User: The target is a PAAR motif family protein from Pseudomonas.

Target sequence: MTRNDQPAKPEAIYRLATQGSRTRKGGVIRQASAPLTIMLDDGQIVRVAQTGDDAEYPDGSRAHIISGAGTQGQLQEQAVALVGSALSNGDEIIDTPQNTALISKRQGVPMADDFLTSVG

Starting nanobody, numbered sequentially: QVQLQESGGGLVQAGGSLRLSCAASGNISSDDPMGWYRQAPGKEREFVAGILRGATLYADSVKGRFTISRDNAKNTVYLQMNSLKPEDTAVYYCAARWFLNYADYWGQGTQVTVSS

Here is the predicted structure of the unmutated complex.
Amino acid sequence: MTRNDQPAKPEAIYRLATQGSRTRKGGVIRQASAPLTIMLDDGQIVRVAQTGDDAEYPDGSRAHIISGAGTQGQLQEQAVALVGSALSNGDEIIDTPQNTALISKRQGVPMADDFLTSVG
Amino acid sequence: QVQLQESGGGLVQAGGSLRLSCAASGNISSDDPMGWYRQAPGKEREFVAGILRGATLYADSVKGRFTISRDNAKNTVYLQMNSLKPEDTAVYYCAARWFLNYADYWGQGTQVTVSS
Repeated sequence: MTRNDQPAKPEAIYRLATQGSRTRKGGVIRQASAPLTIMLDDGQIVRVAQTGDDAEYPDGSRAHIISGAGTQGQLQEQAVALVGSALSNGDEIIDTPQNTALISKRQGVPMADDFLTSVG
Repeated sequence: QVQLQESGGGLVQAGGSLRLSCAASGNISSDDPMGWYRQAPGKEREFVAGILRGATLYADSVKGRFTISRDNAKNTVYLQMNSLKPEDTAVYYCAARWFLNYADYWGQGTQVTVSS
């Protein structure tokens, strides 16, 4: 209860970003580096993306992920990335190639203060 | 309110196997994430493996050696640990409603010691 505002927040979901996740401005996460993998029901294995990973654009430029799950969702000092994570060029991750691994926001329970908060 | 009871820890030779169990009781369902963490002496608690809806997640350090599974009828989650190494020595904790380094409920822990 760090704010003086008490409205119940609706349930929301935040899918984990992985190799293959896409951004609003046409970037793709080509190389994901979190030390965490997801095994899906069909046996596919995908690697989780984290802050510091790059999106690559068709023009050859790159930008890096600058927000994610915050300190409650980090490994080795890097936060896992989510749909909704910001990039250093002002872009945003808007899709991920898997629909199973996600975080749910529970009604009435706040996320950590640094959840989806950009560095700087 | 959820209570978690781990079992199955012990002393094992390198290359050996152990199976940890965590029986959950209280207000918990098959949709609630369950998982395993570990803490070695002098280190922070780290995520090992978890069940998150229809997916299982593994830290790189255990991928291919450890398998998490769940028996909803017994309200129990398991960690099958194969090809154990001395660096797997730690207290292993069961967790419920977890995400990575966060969980609402923790078990008391069970010691796993892997000798060379």

Advisor: All structures and binding effects here are computed rather than measured, and may be mistaken.

User: What does F99Q+L100H do in the binder's CDR3?

Advisor: Predicted affinity is much lower. Originally, Phe99 rests against the target's Leu16, Gly73 and Ile103, and Leu100 against its Gly73 and Val80. With both made polar, no reliable pose emerges. Lost hydrophobic contact may be responsible, but the mutations cannot be judged separately. The starting design remains the template.

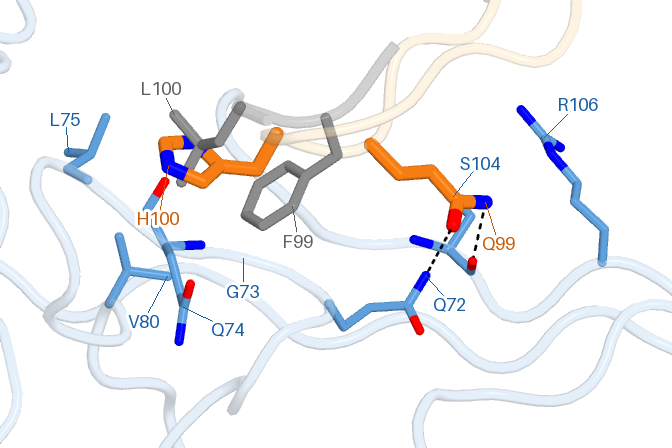
F99Q+L100H, with old side chains gray, new ones orange and target residues blue, including Gly73, Leu75 and Val80. Each close-up shows one of several predicted models, with close polar atoms joined by dashes; some don't hold up in repeat predictions, and the text doesn't count them.

User: And G54N, in CDR2?

Advisor: It is predicted to be harmless, with no real gain. Gly54 only grazes the target's Asp41 and Thr100. Asparagine settles against Asp41, apparently adding too little to matter, so the template stays.

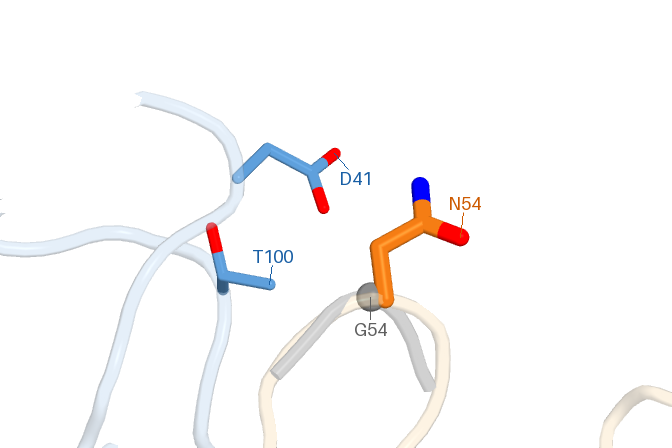
G54N beside the target's Asp41 and Thr100.

User: What about G54Y+T56K, in the same loop?

Advisor: This variant is predicted to bind more tightly and becomes the template. Unlike glycine, Tyr54 lies against the target's Asp41 and Thr100 and forms a backbone hydrogen bond with Asp41. Lys56 keeps threonine's backbone bond to the target's Met39. The new contacts suggest that the ring covers useful surface, though neither mutation is tested alone.

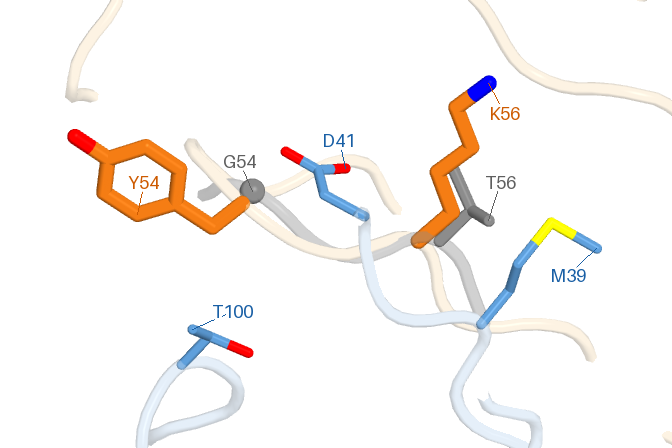
G54Y+T56K with the target's Met39, Asp41 and Thr100.

User: How does A55L+Y102D fare?

Advisor: The pair is predicted to be very harmful and is dropped. In CDR2, Ala55 lightly touches the target's Ile38 through Asp41 and Thr100, while CDR3's Tyr102 brushes its Gln72. The variant has no dependable pose, so either the added bulk or the new charge could be at fault.

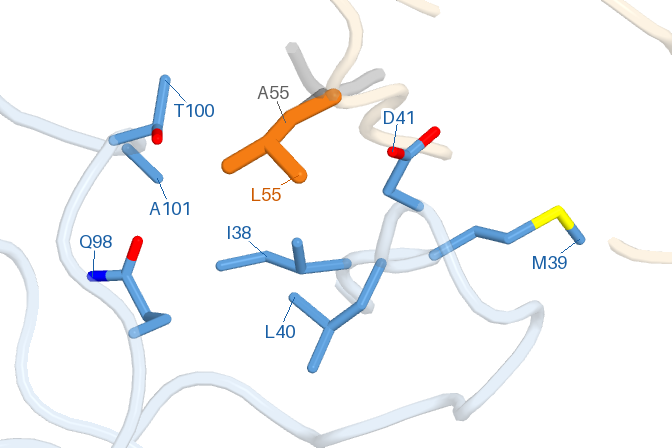
A55L among the target's Ile38, Leu40, Asp41 and Thr100.

User: What happens with R53L, in CDR2?

Advisor: Predicted affinity is lower, so Arg53 stays. Arginine only skims the target's Asp41, and leucine makes no consistent contact. A loose attraction between opposite charges may be lost, but such faint contact explains little.

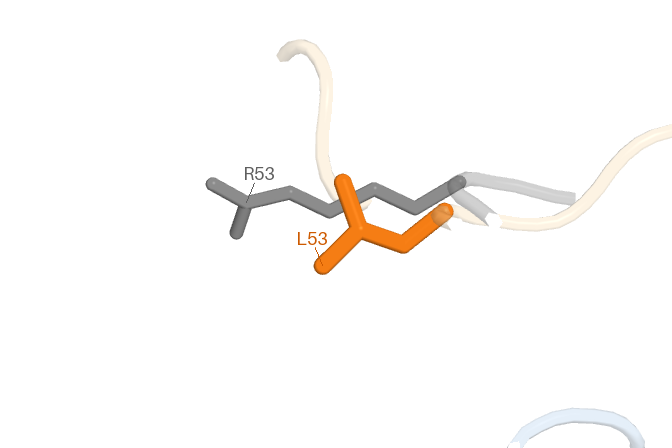
R53L, with no target residue close enough to be drawn.

User: And A59G, at the end of CDR2?

Advisor: The variant is predicted to bind more weakly and is set aside. Both residues barely reach the target's Pro35 and Leu36, but the binder's Asn101 loses its hydrogen bond to the backbone of target Gln74. Glycine's flexibility might let the binder shift.

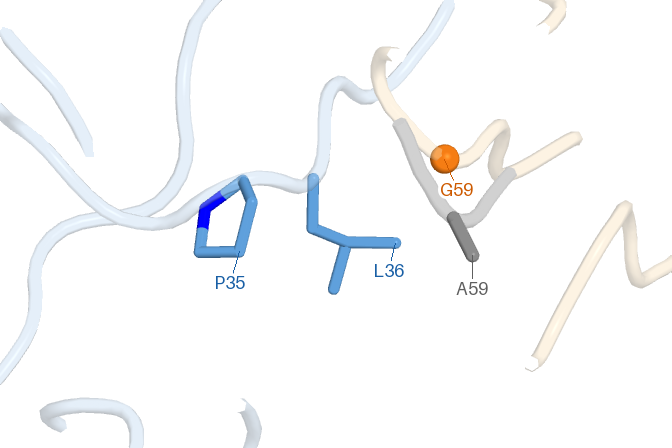
A59G near the target's Pro35 and Leu36.

User: What does Y58R+R97L do?

Advisor: Predicted affinity hardly moves, and the template stands. In CDR2, Arg58 preserves tyrosine's backbone bond with the target's Thr37, which suggests the side chain is secondary there. In CDR3, Leu97 is as marginal as the arginine was near the target's Arg106. The binder's Asn101 gains a bond to the backbone of target Gly73, while its Lys63 and Phe99 lose contact with target Thr37 and Gln72, respectively.

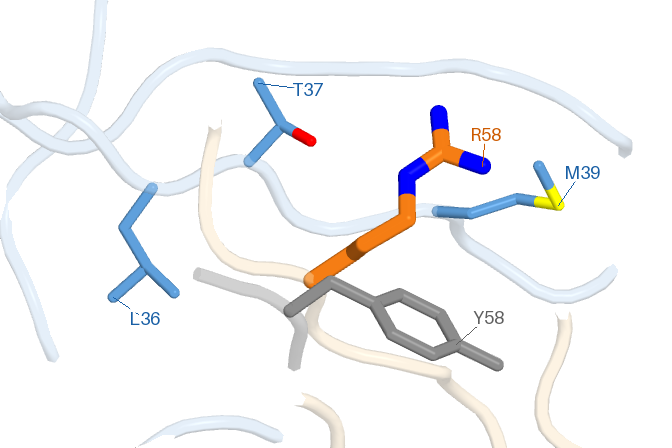
Y58R beside the target's Leu36, Thr37 and Met39.

User: How about S29N, in CDR1?

Advisor: It is predicted to be neutral and is not kept. Neither residue touches the target consistently. The binder's Phe99 slips off the target's Gln72, at no evident cost.

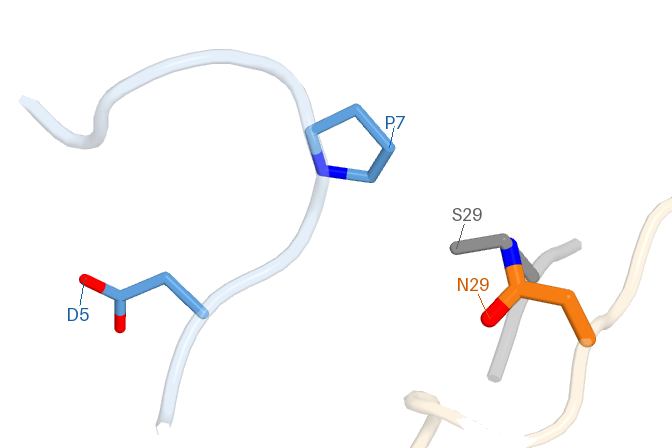
S29N with the target's Asp5 and Pro7.

User: What about F99K?

Advisor: This variant is predicted to bind far more weakly, so the template is unchanged. There, Phe99 sits against the target's Ala69, Gln72 and Ile103, whereas lysine merely brushes its Leu102 and Ser104. The salt bridge from binder Asp104 to target Arg106 also disappears. A long, positive side chain probably suits this partly hydrophobic spot near an arginine poorly.

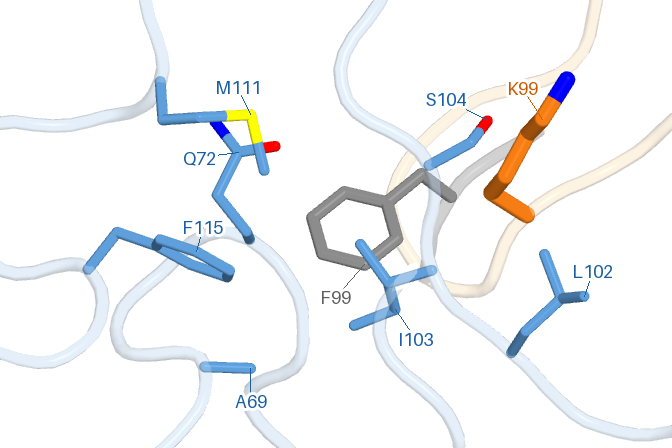
F99K amid the target's Ala69, Gln72, Ile103 and Ser104.

User: And A55L by itself?

Advisor: Predicted affinity is far lower, and Ala55 stays. Leucine makes fuller contact than alanine, pressing on the target's Ile38, Leu40, Thr100 and Ala101, and the binder's Asn27 now meets target Asp5. However, the binder's Tyr54 loses its backbone bond to target Asp41. The bulk probably pries the loop away.

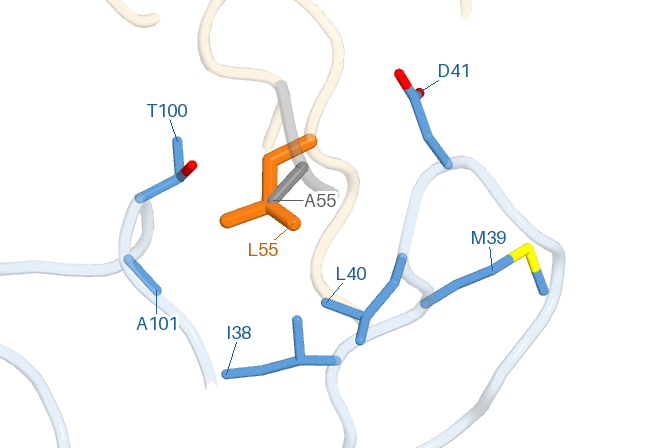
A55L with the target's Ile38, Leu40, Thr100 and Ala101.

User: What does A55N do?

Advisor: It is predicted to be harmful and is not adopted. Asparagine goes beyond alanine's light touch, contacting the target's Leu40 and hydrogen bonding to its Thr100 and Asp41 backbone. Yet the backbone bond between binder Tyr54 and target Asp41 is lost here too, suggesting that this position has little spare room.

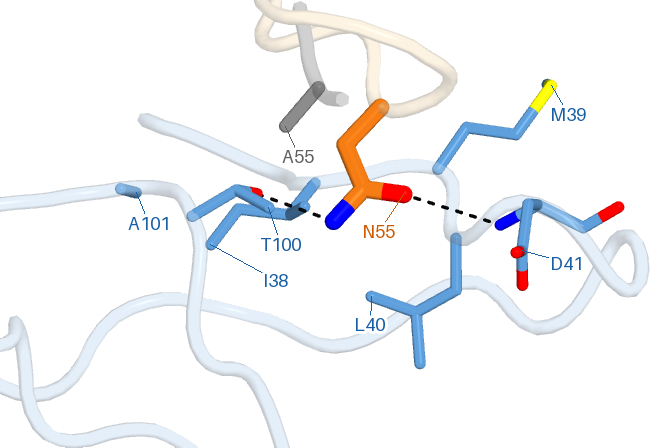
A55N beside the target's Leu40, Asp41 and Thr100.

User: How does L57P+Y58G fare in CDR2?

Advisor: Much weaker binding is predicted, so the template holds. Leu57 normally nestles against the target's Leu36 and Ile38, and Tyr58 pairs with the backbone of its Thr37. The variant yields no credible pose. Proline and glycine both tend to destabilize strands, so this pairing may fail, though their individual shares are unknown.

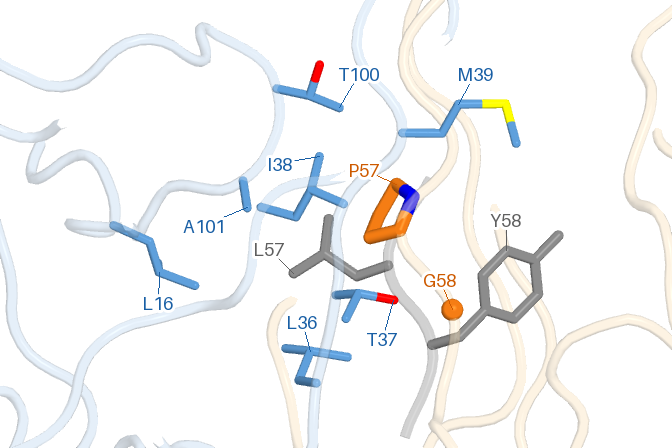
L57P+Y58G along the target's Leu36, Thr37 and Ile38.

User: What happens with F99N?

Advisor: The mutation is predicted to be helpful, and this variant becomes the template. Asparagine gives up phenylalanine's contact with the target's Ala69 but still lies against its Ile103. Its backbone hydrogen bonds to target Gln72, and its side chain to the backbone of target Ser104. A short, neutral amide seems to fit where lysine does not. The earlier glutamine is longer and comes with L100H, so it offers no clean comparison.

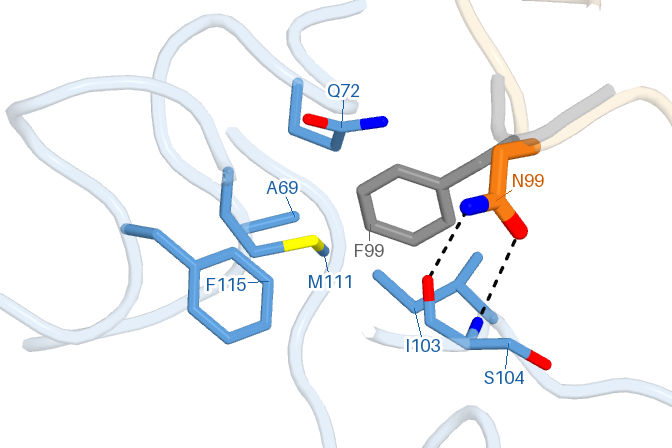
F99N with the target's Gln72, Ile103 and Ser104.

User: And L52E, in CDR2?

Advisor: Predicted affinity is about the same, so Leu52 stays. Leucine rests on the target's Ala101, while glutamate only grazes its Thr100, Ala101 and Leu102. The binder's Tyr54 gains contact with target Asp41 as its Ala55 loses contact with target Leu40, and these shifts may cancel.

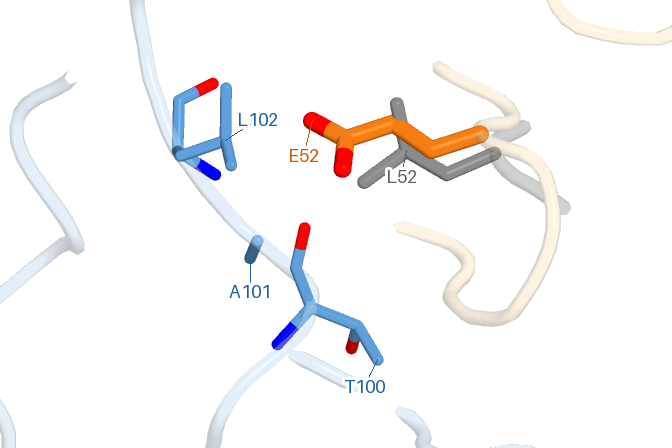
L52E near the target's Thr100, Ala101 and Leu102.

User: What about L52Y+L100I?

Advisor: The variant is predicted to bind much more weakly and is discarded. Position 52 moves from the target's Ala101 to its Thr100. Position 100 trades the target's Gly73, Val80 and Ile103 for its Leu16 and Leu75. Although binder Tyr102 gains contact with target Arg106, Tyr54 loses both its bond to target Asp41 and its contact with target Thr100, and Ala55 leaves target Leu40. Either the larger ring or isoleucine's different branching could be displacing the loops.

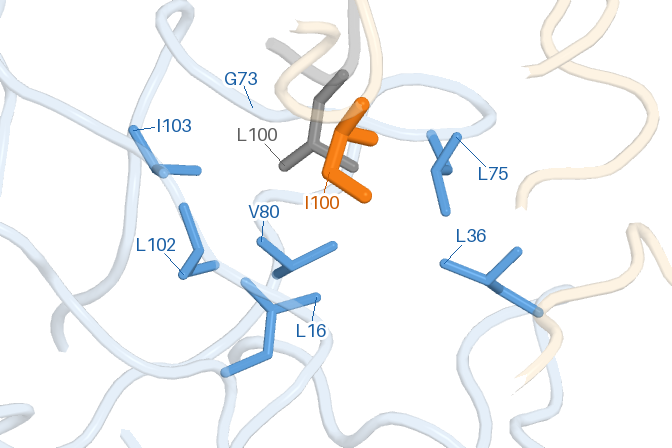
L100I among the target's Leu16, Gly73, Leu75, Val80 and Ile103.

User: What does Y58P do?

Advisor: It is predicted to be very harmful and is not kept. Tyr58 bonds to the target's Thr37 through its backbone, and with proline no convincing pose is found. Proline lacks an amide hydrogen and bends strands, so it likely breaks the pairing that arginine preserves.

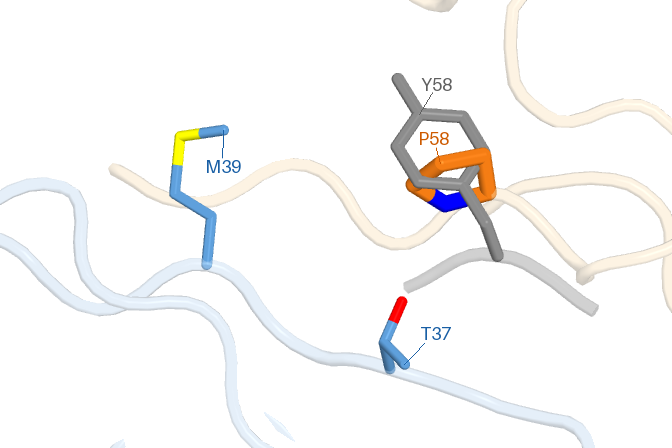
Y58P beside the target's Thr37 and Met39.

User: Which design is best overall?

Advisor: The one carrying G54Y+T56K+F99N. It is predicted to bind much more tightly than the starting design, with moderate confidence in the modelled interface.

Final sequence: QVQLQESGGGLVQAGGSLRLSCAASGNISSDDPMGWYRQAPGKEREFVAGILRYAKLYADSVKGRFTISRDNAKNTVYLQMNSLKPEDTAVYYCAARWNLNYADYWGQGTQVTVSS

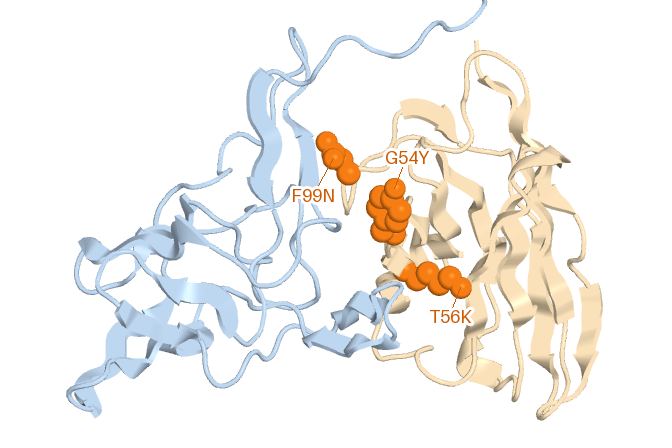
The final complex, with the target pale blue, the binder pale orange and side chains that differ from the start as orange spheres.

User: What does this target want from a binder?

Advisor: The predictions favor a CDR2 that runs along the target's strand, with binder positions 54, 56, 58 and 60 making backbone bonds to target Asp41, Met39, Thr37 and Pro35. Tyr54 with Lys56 suits this stretch, as do a small alanine at 55 and a hydrophobic leucine at 57, facing target Leu36 and Ile38. Arg53 and Ala59 are worth retaining.

In CDR3, they favor a short, neutral hydrogen bonder, asparagine, at 99. The best model also has Leu100 against target Val80 and Ile103, and Asn101 bonding to the target loop around Gln72. Binder Asp60 and Asp104 form salt bridges with target Arg47 and Arg106, though neither is tested by mutation.

The predictions argue against larger side chains at 55, proline at 58, glycine at 59, lysine at 99, and changing Leu100 in either pairing tried. Extra contacts appear to be a poor trade when they cost CDR2 its backbone pairing.